Mutating a minibinder against a Heliomicrobium protein

Our target is a dinitrogenase iron-molybdenum cofactor biosynthesis domain-containing protein from Heliomicrobium.

Target sequence: MKVLITSTGPSLDDQVDERFGRARWLLLVDTDSRTLLEALDNHRQVNAMQGSGIKVAEIAGEKGAEWVLTGFVGPKAFAALQAMDIRIGQGVKGTARQVVESFLRGDFTAAEAPNAESHW

Starting minibinder: DPLVDAFERSLRESGMPLSEETQVGWASAFRLLVRLARRGDPRRFRRLLRHLMRDPQFRKLFRAFLRSIQ

Structure prediction before any mutation:
Amino acid sequence: MKVLITSTGPSLDDQVDERFGRARWLLLVDTDSRTLLEALDNHRQVNAMQGSGIKVAEIAGEKGAEWVLTGFVGPKAFAALQAMDIRIGQGVKGTARQVVESFLRGDFTAAEAPNAESHW
Amino acid sequence: DPLVDAFERSLRESGMPLSEETQVGWASAFRLLVRLARRGDPRRFRRLLRHLMRDPQFRKLFRAFLRSIQ
Repeated sequence: MKVLITSTGPSLDDQVDERFGRARWLLLVDTDSRTLLEALDNHRQVNAMQGSGIKVAEIAGEKGAEWVLTGFVGPKAFAALQAMDIRIGQGVKGTARQVVESFLRGDFTAAEAPNAESHW
Repeated sequence: DPLVDAFERSLRESGMPLSEETQVGWASAFRLLVRLARRGDPRRFRRLLRHLMRDPQFRKLFRAFLRSIQ
């Protein structure tokens, strides 16, 4: 299965970046083979004011990711990921390698709501 | 895609002080809306659009786009 992990660096030994849209790196991983398929440099979005989470959601969909594994997801990004039928693991910590192992153990339940703020 | 091209043109011509990164983000948002519309998924289309239209910047761009295709 293809998953997208937000990362502080380009390797499986780098830590999850808790920021979804402004993460420095996007790692596309095949969880069945435990291989890094692609490391996407997202550095231009690190200081973006708006829209970065939606762009990353579009990238995830274009790359065929079935899950995103990340820290915090805001309401617009969450809606965009749902529009792409992508399941969301949020509050994720550790290295990308550790996250893949946790995923294969079945440790993640798909999020049903964004975890970055919002109130009414 | 002609609708995507028109939106991107309206975005460039908006006169708004938007970073390249923000422009890319709003173009991505519009591409997702077009994908949902063509897939015939009005519920997800309306939900995504509702969230996007809460942003004054996107609201202005989307309205300018609508004027440009009339």

Every structure and outcome here comes from computation, and none from laboratory measurement.

Step 1. We begin in the binder's second helix with A29Q and R31E. Ala29 rests against the target's Ile54, and Arg31 forms a salt bridge with its Glu58. With these mutations, the modelled complex seems far more loosely bound, and no reliable pose emerges. Putting a negative charge beside Glu58 is a plausible cause, though the polar glutamine may contribute.

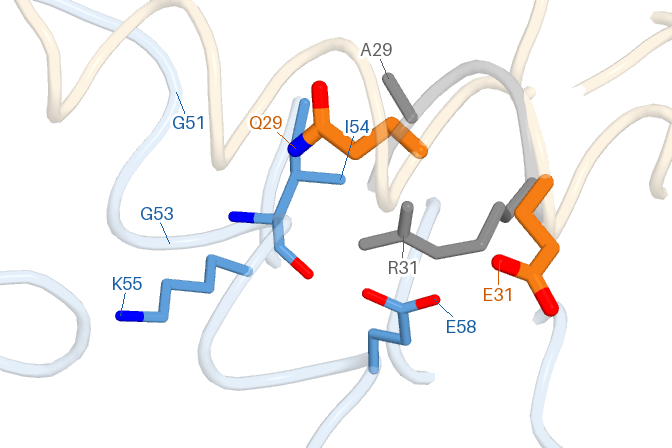
A29Q and R31E, overlaid on the earlier pose near target Ile54 and Glu58, with old side chains gray, new ones orange and target residues blue. Here and below, any dashes link polar atoms that lie close in one sampled model; some don't hold up in repeat predictions, and the text doesn't count them.

Step 2. Next come R39Y and R44L. Both binder arginines, in the second and third helices, pair with the target's Asp85, and Arg39 also hydrogen-bonds to the backbone of its Ala83. The binder is expected to bind much less tightly, and its placement becomes uncertain. Removing both positive partners of Asp85 at once may be too costly.

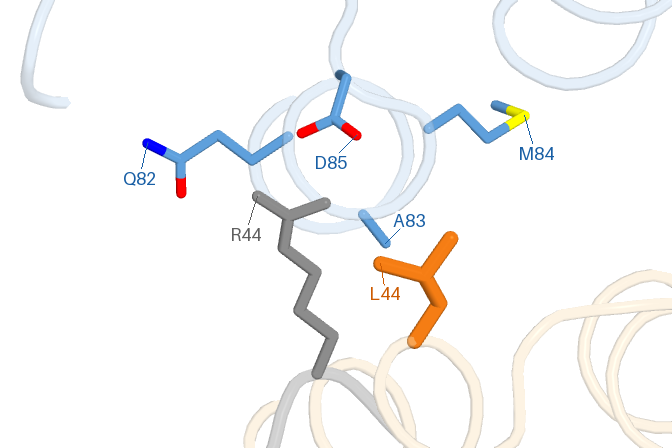
R44L beside target Ala83, Met84 and Asp85.

Step 3. G25Y and S28Y put two rings on the second helix. Gly25 grazes the target's Gly51 and Ile54, while Ser28 sits against Ile54 and Lys55 and hydrogen-bonds to Glu58. Following these mutations, the predicted complex is far less stable, with no dependable pose. There is probably too little room here for two tyrosines.

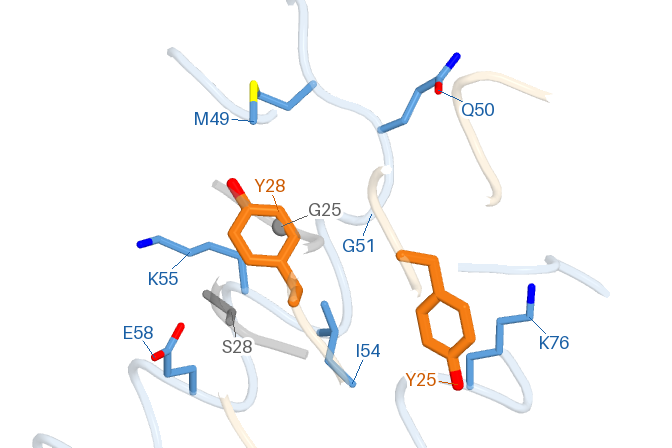
G25Y and S28Y near target Gly51, Ile54, Lys55 and Glu58.

Step 4. Now we try A29L alone, enlarging the alanine that touches the target's Ile54. This variant's predicted binding parallels that of the current lead, still our starting design. Leucine keeps Ile54 and reaches the target's Lys76 and Trp120, but the binder shifts and its Ser28 loses the hydrogen bond to Glu58. Gains and losses appear to cancel, so we keep alanine.

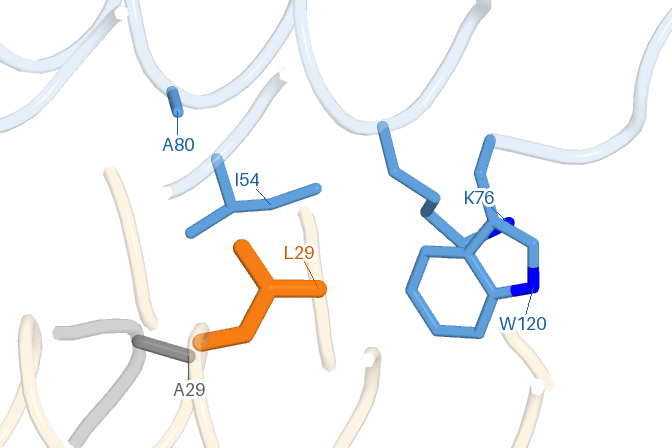
A29L among target Ile54, Lys76, Ala80 and Trp120.

Step 5. S28E and L48K introduce two charges. Ser28 is hydrogen-bonded to the target's Glu58, and Leu48, in the third helix, lies on its Ala79 and Ala80. With this pair, the modelled complex seems far more loosely bound, and no trustworthy arrangement is found. Either could be responsible: glutamate may repel Glu58, and lysine is a poor match for a nonpolar patch.

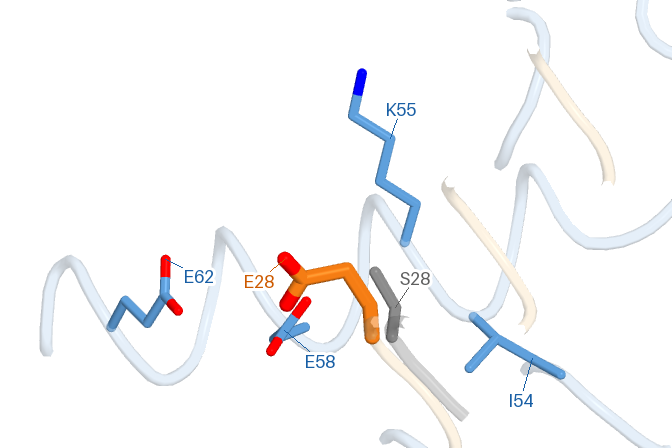
S28E, overlaid on the earlier pose near target Ile54, Lys55 and Glu58.

Step 6. Consider R31F with R35P, both in the second helix. Arg31 pairs with the target's Glu58, and Arg35 leans on its Met84. The binder is expected to bind much less tightly, and cannot be placed with confidence. Phenylalanine cannot form the salt bridge, and proline, lacking a backbone amide hydrogen, probably disrupts the helix.

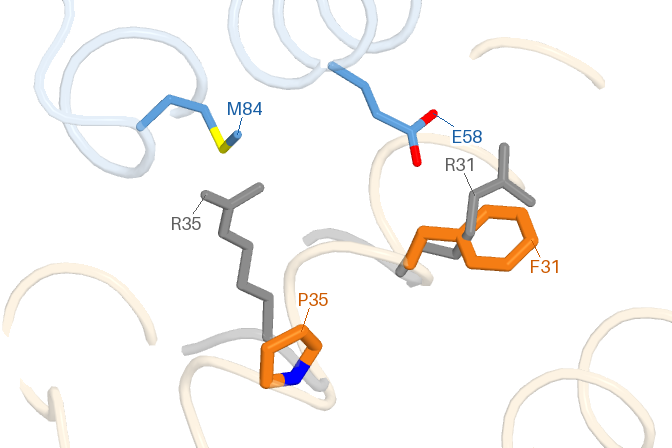
R31F and R35P, overlaid on the earlier pose beside target Glu58 and Met84.

Step 7. We move on to D55L and Q57G. The binder's Asp55, in a loop, makes a salt bridge with the target's Lys76, while Gln57, in the fourth helix, just brushes its Gln50. Following these mutations, the predicted complex is less stable, and the pose is unresolved. The missing charge pair may matter, or glycine may loosen the helix.

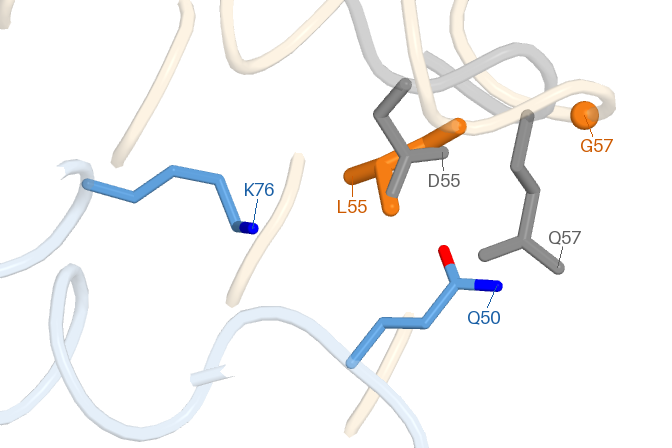
D55L and Q57G with target Gln50 and Lys76.

Step 8. E21D and L32I both lie in the second helix. Glu21 touches the target's Gln45 and forms a salt bridge with the target's Arg44, and Leu32 contacts Glu58, Ala80 and Met84. This variant's predicted binding far outperforms the current lead, and we carry both mutations forward. Asp21 now meets the target's Ala48, and Ile32 retains Glu58 and Met84. Elsewhere, the binder's Leu48 gains Ala83 and its Asp55 settles against Lys76. The helices may seat better, but the contacts do not clearly explain so large a gain or say which mutation supplies it.

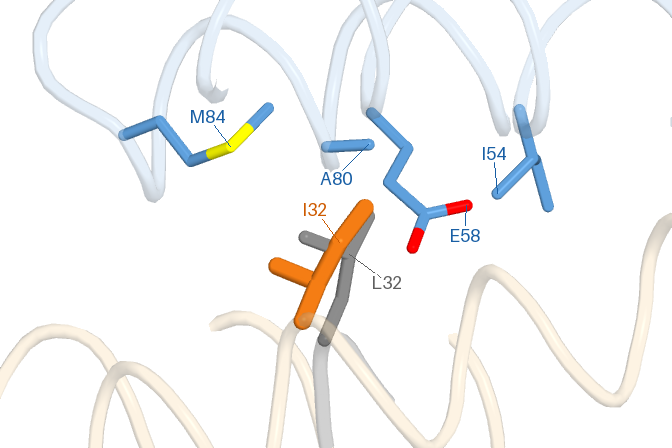
L32I among target Ile54, Glu58, Ala80 and Met84.

Step 9. In the third helix we try R44M and L52I. The binder's Arg44 touches the target's Ala83 and pairs with Asp85, while Leu52 only skims Ile54. With these mutations, the modelled complex seems far more loosely bound. Met44 keeps Ala83 but loses the salt bridge, Ile52 still skims Ile54, and the binder's Arg35 lets go of the target's Gly61. Asp85 may need a polar partner here, though isoleucine could also disturb the binder's packing.

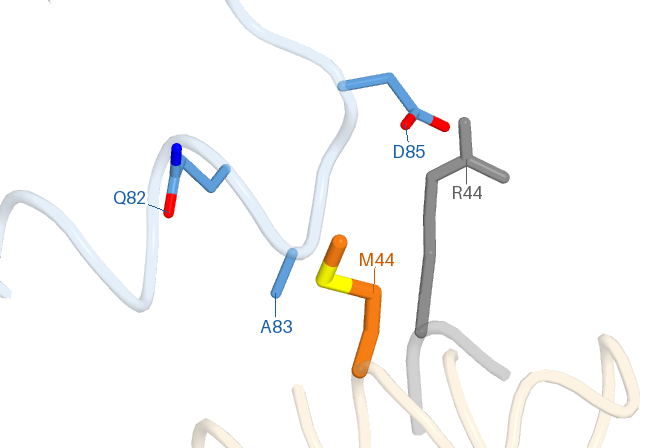
R44M beside target Gln82, Ala83 and Asp85.

Step 10. R44Q changes that same partner of Asp85, and H51F replaces a third-helix histidine lying on the target's Pro75, Lys76 and Ala79. The binder is expected to bind more tightly, so this becomes the current lead. Gln44 keeps Ala83 and hydrogen-bonds to Asp85, which neither leucine nor methionine could do. Phe51 covers the same residues as histidine, and its more hydrophobic ring probably suits them better. We cannot divide the credit.

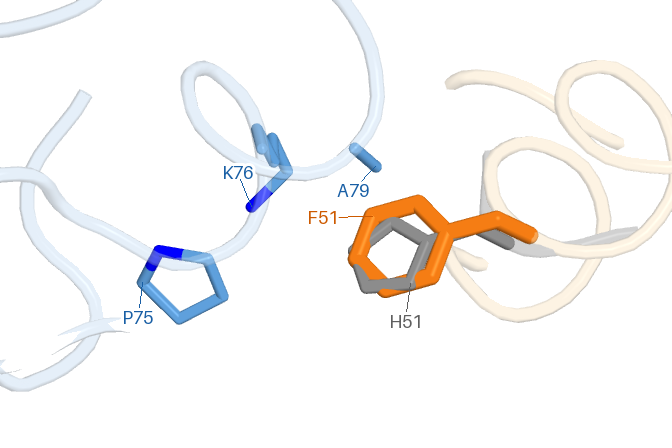
H51F against target Pro75, Lys76 and Ala79.

Step 11. Back in the second helix, we make W26I and R31Y. Trp26 contacts the target's Lys76 and Trp120, and Arg31 pairs with Glu58 while sitting near the like-charged Lys55. Following these mutations, the predicted complex is about equally stable, and the current lead stays. Ile26 retains Trp120, while Tyr31 lies against Glu58 and hydrogen-bonds to the target's Glu62. That bond, unavailable to phenylalanine, may help offset the lost salt bridge.

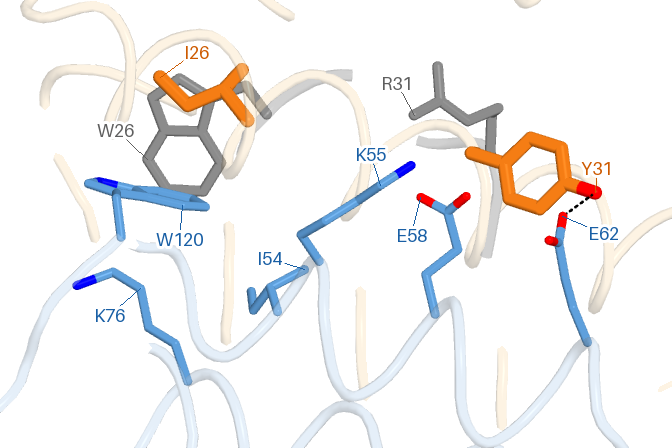
W26I and R31Y with target Lys55, Glu58, Glu62, Lys76 and Trp120.

Step 12. Now take D21S and R39H. The binder's Asp21 touches the target's Ala48 and hydrogen-bonds to the Met49 backbone, while Arg39 pairs with Asp85. This variant's predicted binding falls far below the current lead. Ser21 bonds instead to the backbone of Gln50 and Gly51, the binder's Thr22 loses its bond to Gln50, and His39 makes no lasting contact. Both the rearranged loop contacts and the lost salt bridge could contribute.

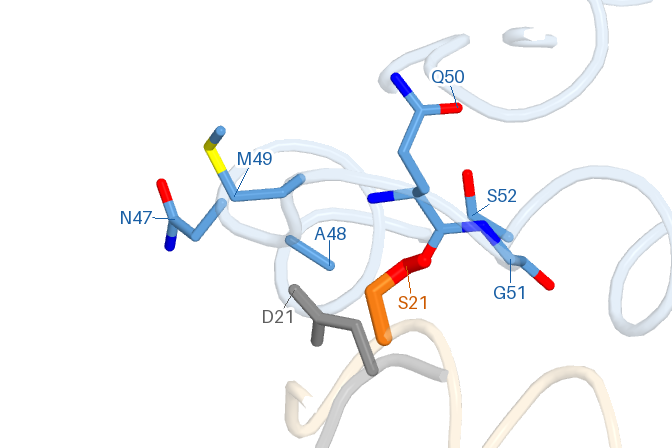
D21S beside target Ala48, Met49, Gln50 and Gly51.

Step 13. A29N and R35N place two asparagines in the second helix. Ala29 touches the target's Ile54, and Arg35 now hydrogen-bonds to the backbone of its Gly61. With this pair, the modelled complex seems far more loosely bound, without a convincing pose. Asparagine favors helices poorly, may be too short to reach Gly61, and, like glutamine earlier, puts an amide beside nonpolar Ile54.

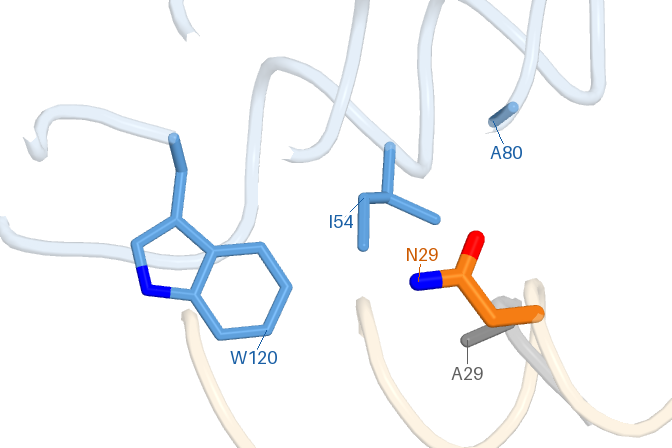
A29N, overlaid on the earlier pose near target Ile54, Ala80 and Trp120.

Step 14. Next are T22L and F51M. Thr22, in the second helix, hydrogen-bonds to the target's Gln50, and Phe51 spans Pro75, Lys76 and Ala79. The binder is expected to bind less tightly. Leu22 touches Gln50 without the bond, and Met51 retains only Ala79. A flat ring seems to cover this patch better than a flexible chain, although the threonine change may share the cost.

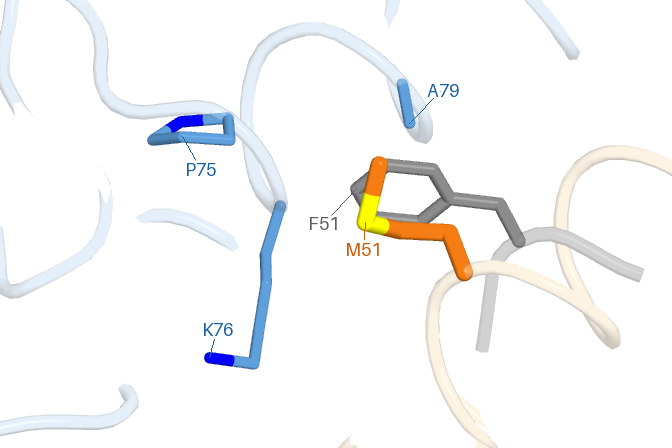
F51M near target Pro75, Lys76 and Ala79.

Step 15. W26M, on its own, replaces the binder tryptophan that touches the target's Lys76 and Trp120. Following this mutation, the predicted complex is more stable, and we have a new current lead. Met26 keeps only Trp120, but the binder's Asp21 moves to bond with the Gly51 backbone and its Leu48 gains Ala80, while Thr22 loses its bond to Gln50. A slimmer side chain may let the neighbors settle, which could also have helped isoleucine in step 11.

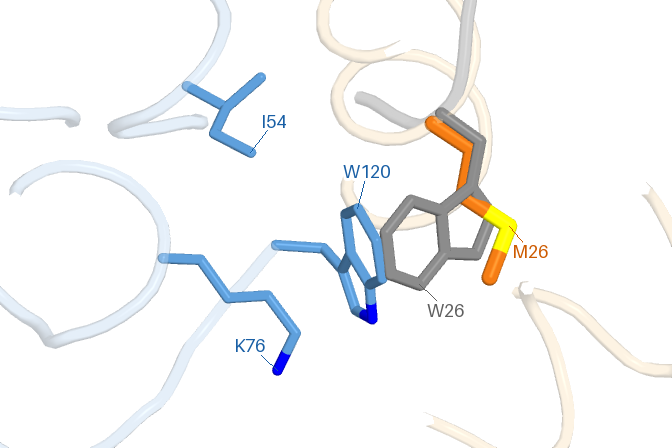
W26M among target Ile54, Lys76 and Trp120.

Step 16. We try E20A and L36Y, both in the second helix. Glu20 makes only glancing contact with the target's Gln50, and Leu36 rests on its Ala83. This variant's predicted binding greatly underperforms the current lead. Ala20 has no persistent contact, and Tyr36 hydrogen-bonds to the backbone of Ala83 and Met84. However, the binder's Arg35 and Arg39 lose their own backbone bonds to the target, suggesting that the ring crowds them out.

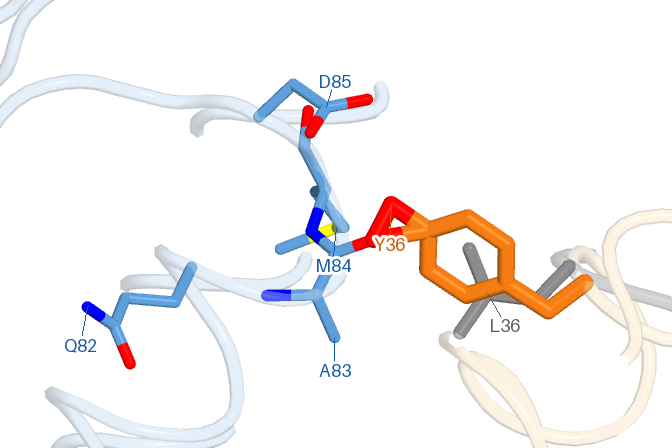
L36Y beside target Ala83, Met84 and Asp85.

Step 17. Now we make D21Y and S28D. Asp21 sits against the target's Gln50 and Gly51, and Ser28 hydrogen-bonds to its Glu58. With these mutations, the modelled complex seems far more loosely bound. Tyr21 adds contacts with Ser52 and Trp120, but Asp28 loses Glu58. So does the binder's Arg31, with Arg35 taking over the salt bridge. As in step 5, an acid beside Glu58 is a likely culprit.

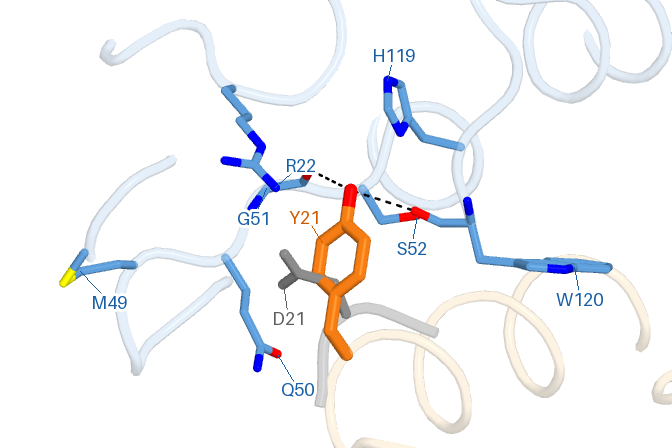
D21Y with target Gln50, Gly51, Ser52 and Trp120.

Step 18. Here we combine M26L and R39F. Met26 touches the target's Trp120, and Arg39 bonds to Asp85 and the Ala83 backbone. The binder is expected to bind about as tightly, so the current lead stands. Leu26 keeps Trp120, and the binder's Ala29 gains it. Phe39 makes no lasting contact, but the binder's Asp41 no longer lies near the like-charged Asp85, which may compensate. Arg39 thus appears replaceable, so its loss alone may not explain steps 2 and 12.

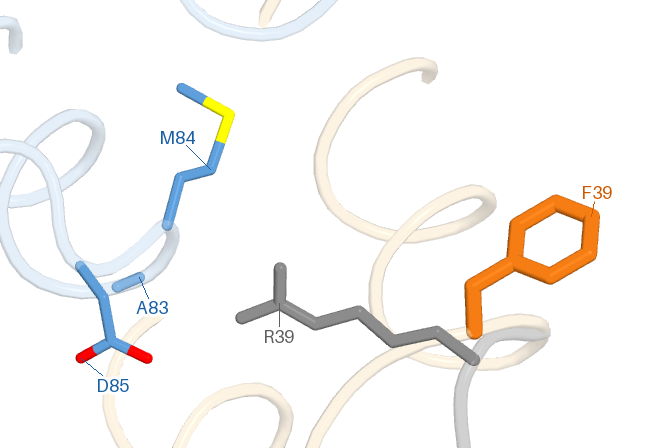
R39F near target Ala83, Met84 and Asp85.

Our best design is the one from step 15, carrying E21D, W26M, L32I, R44Q and H51F. Its modelled interface is confident, and it is predicted to bind far more tightly than the starting design.

Final sequence: DPLVDAFERSLRESGMPLSEDTQVGMASAFRILVRLARRGDPRQFRRLLRFLMRDPQFRKLFRAFLRSIQ

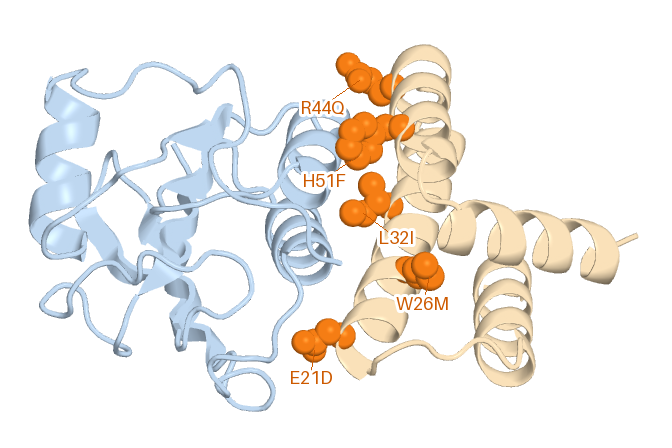
The final complex, with the target pale blue, the binder pale orange and side chains that differ from the start as orange spheres.

So what does this target want? The predictions favor two binder helices laying nonpolar side chains across it: Ala29 on the target's Ile54, Ile32 on Met84, Leu36 on Ala83, and Leu48 on Ala79, Ala80 and Ala83. They favor a hydrophobic ring at binder position 51, over Pro75, Lys76 and Ala79, and a slimmer residue than tryptophan at 26, against Trp120. Methionine there is the only gain traced to a single mutation.

Around that core, the predictions favor matched polar partners. The target's Glu58 takes a small hydrogen-bond donor at binder position 28 and arginine at 31, where tyrosine also appears tolerated. Its Lys76 pairs with Asp55, its backbone accepts bonding partners in Asp21 and Arg35, and a polar residue at binder position 44 suits the region around Asp85.

They disfavor acids near Glu58, bulky rings at binder positions 25, 28 and 36, polar residues at 29 and 48, and proline within the helix. Those warnings rest on paired mutations, so we should hold each one loosely.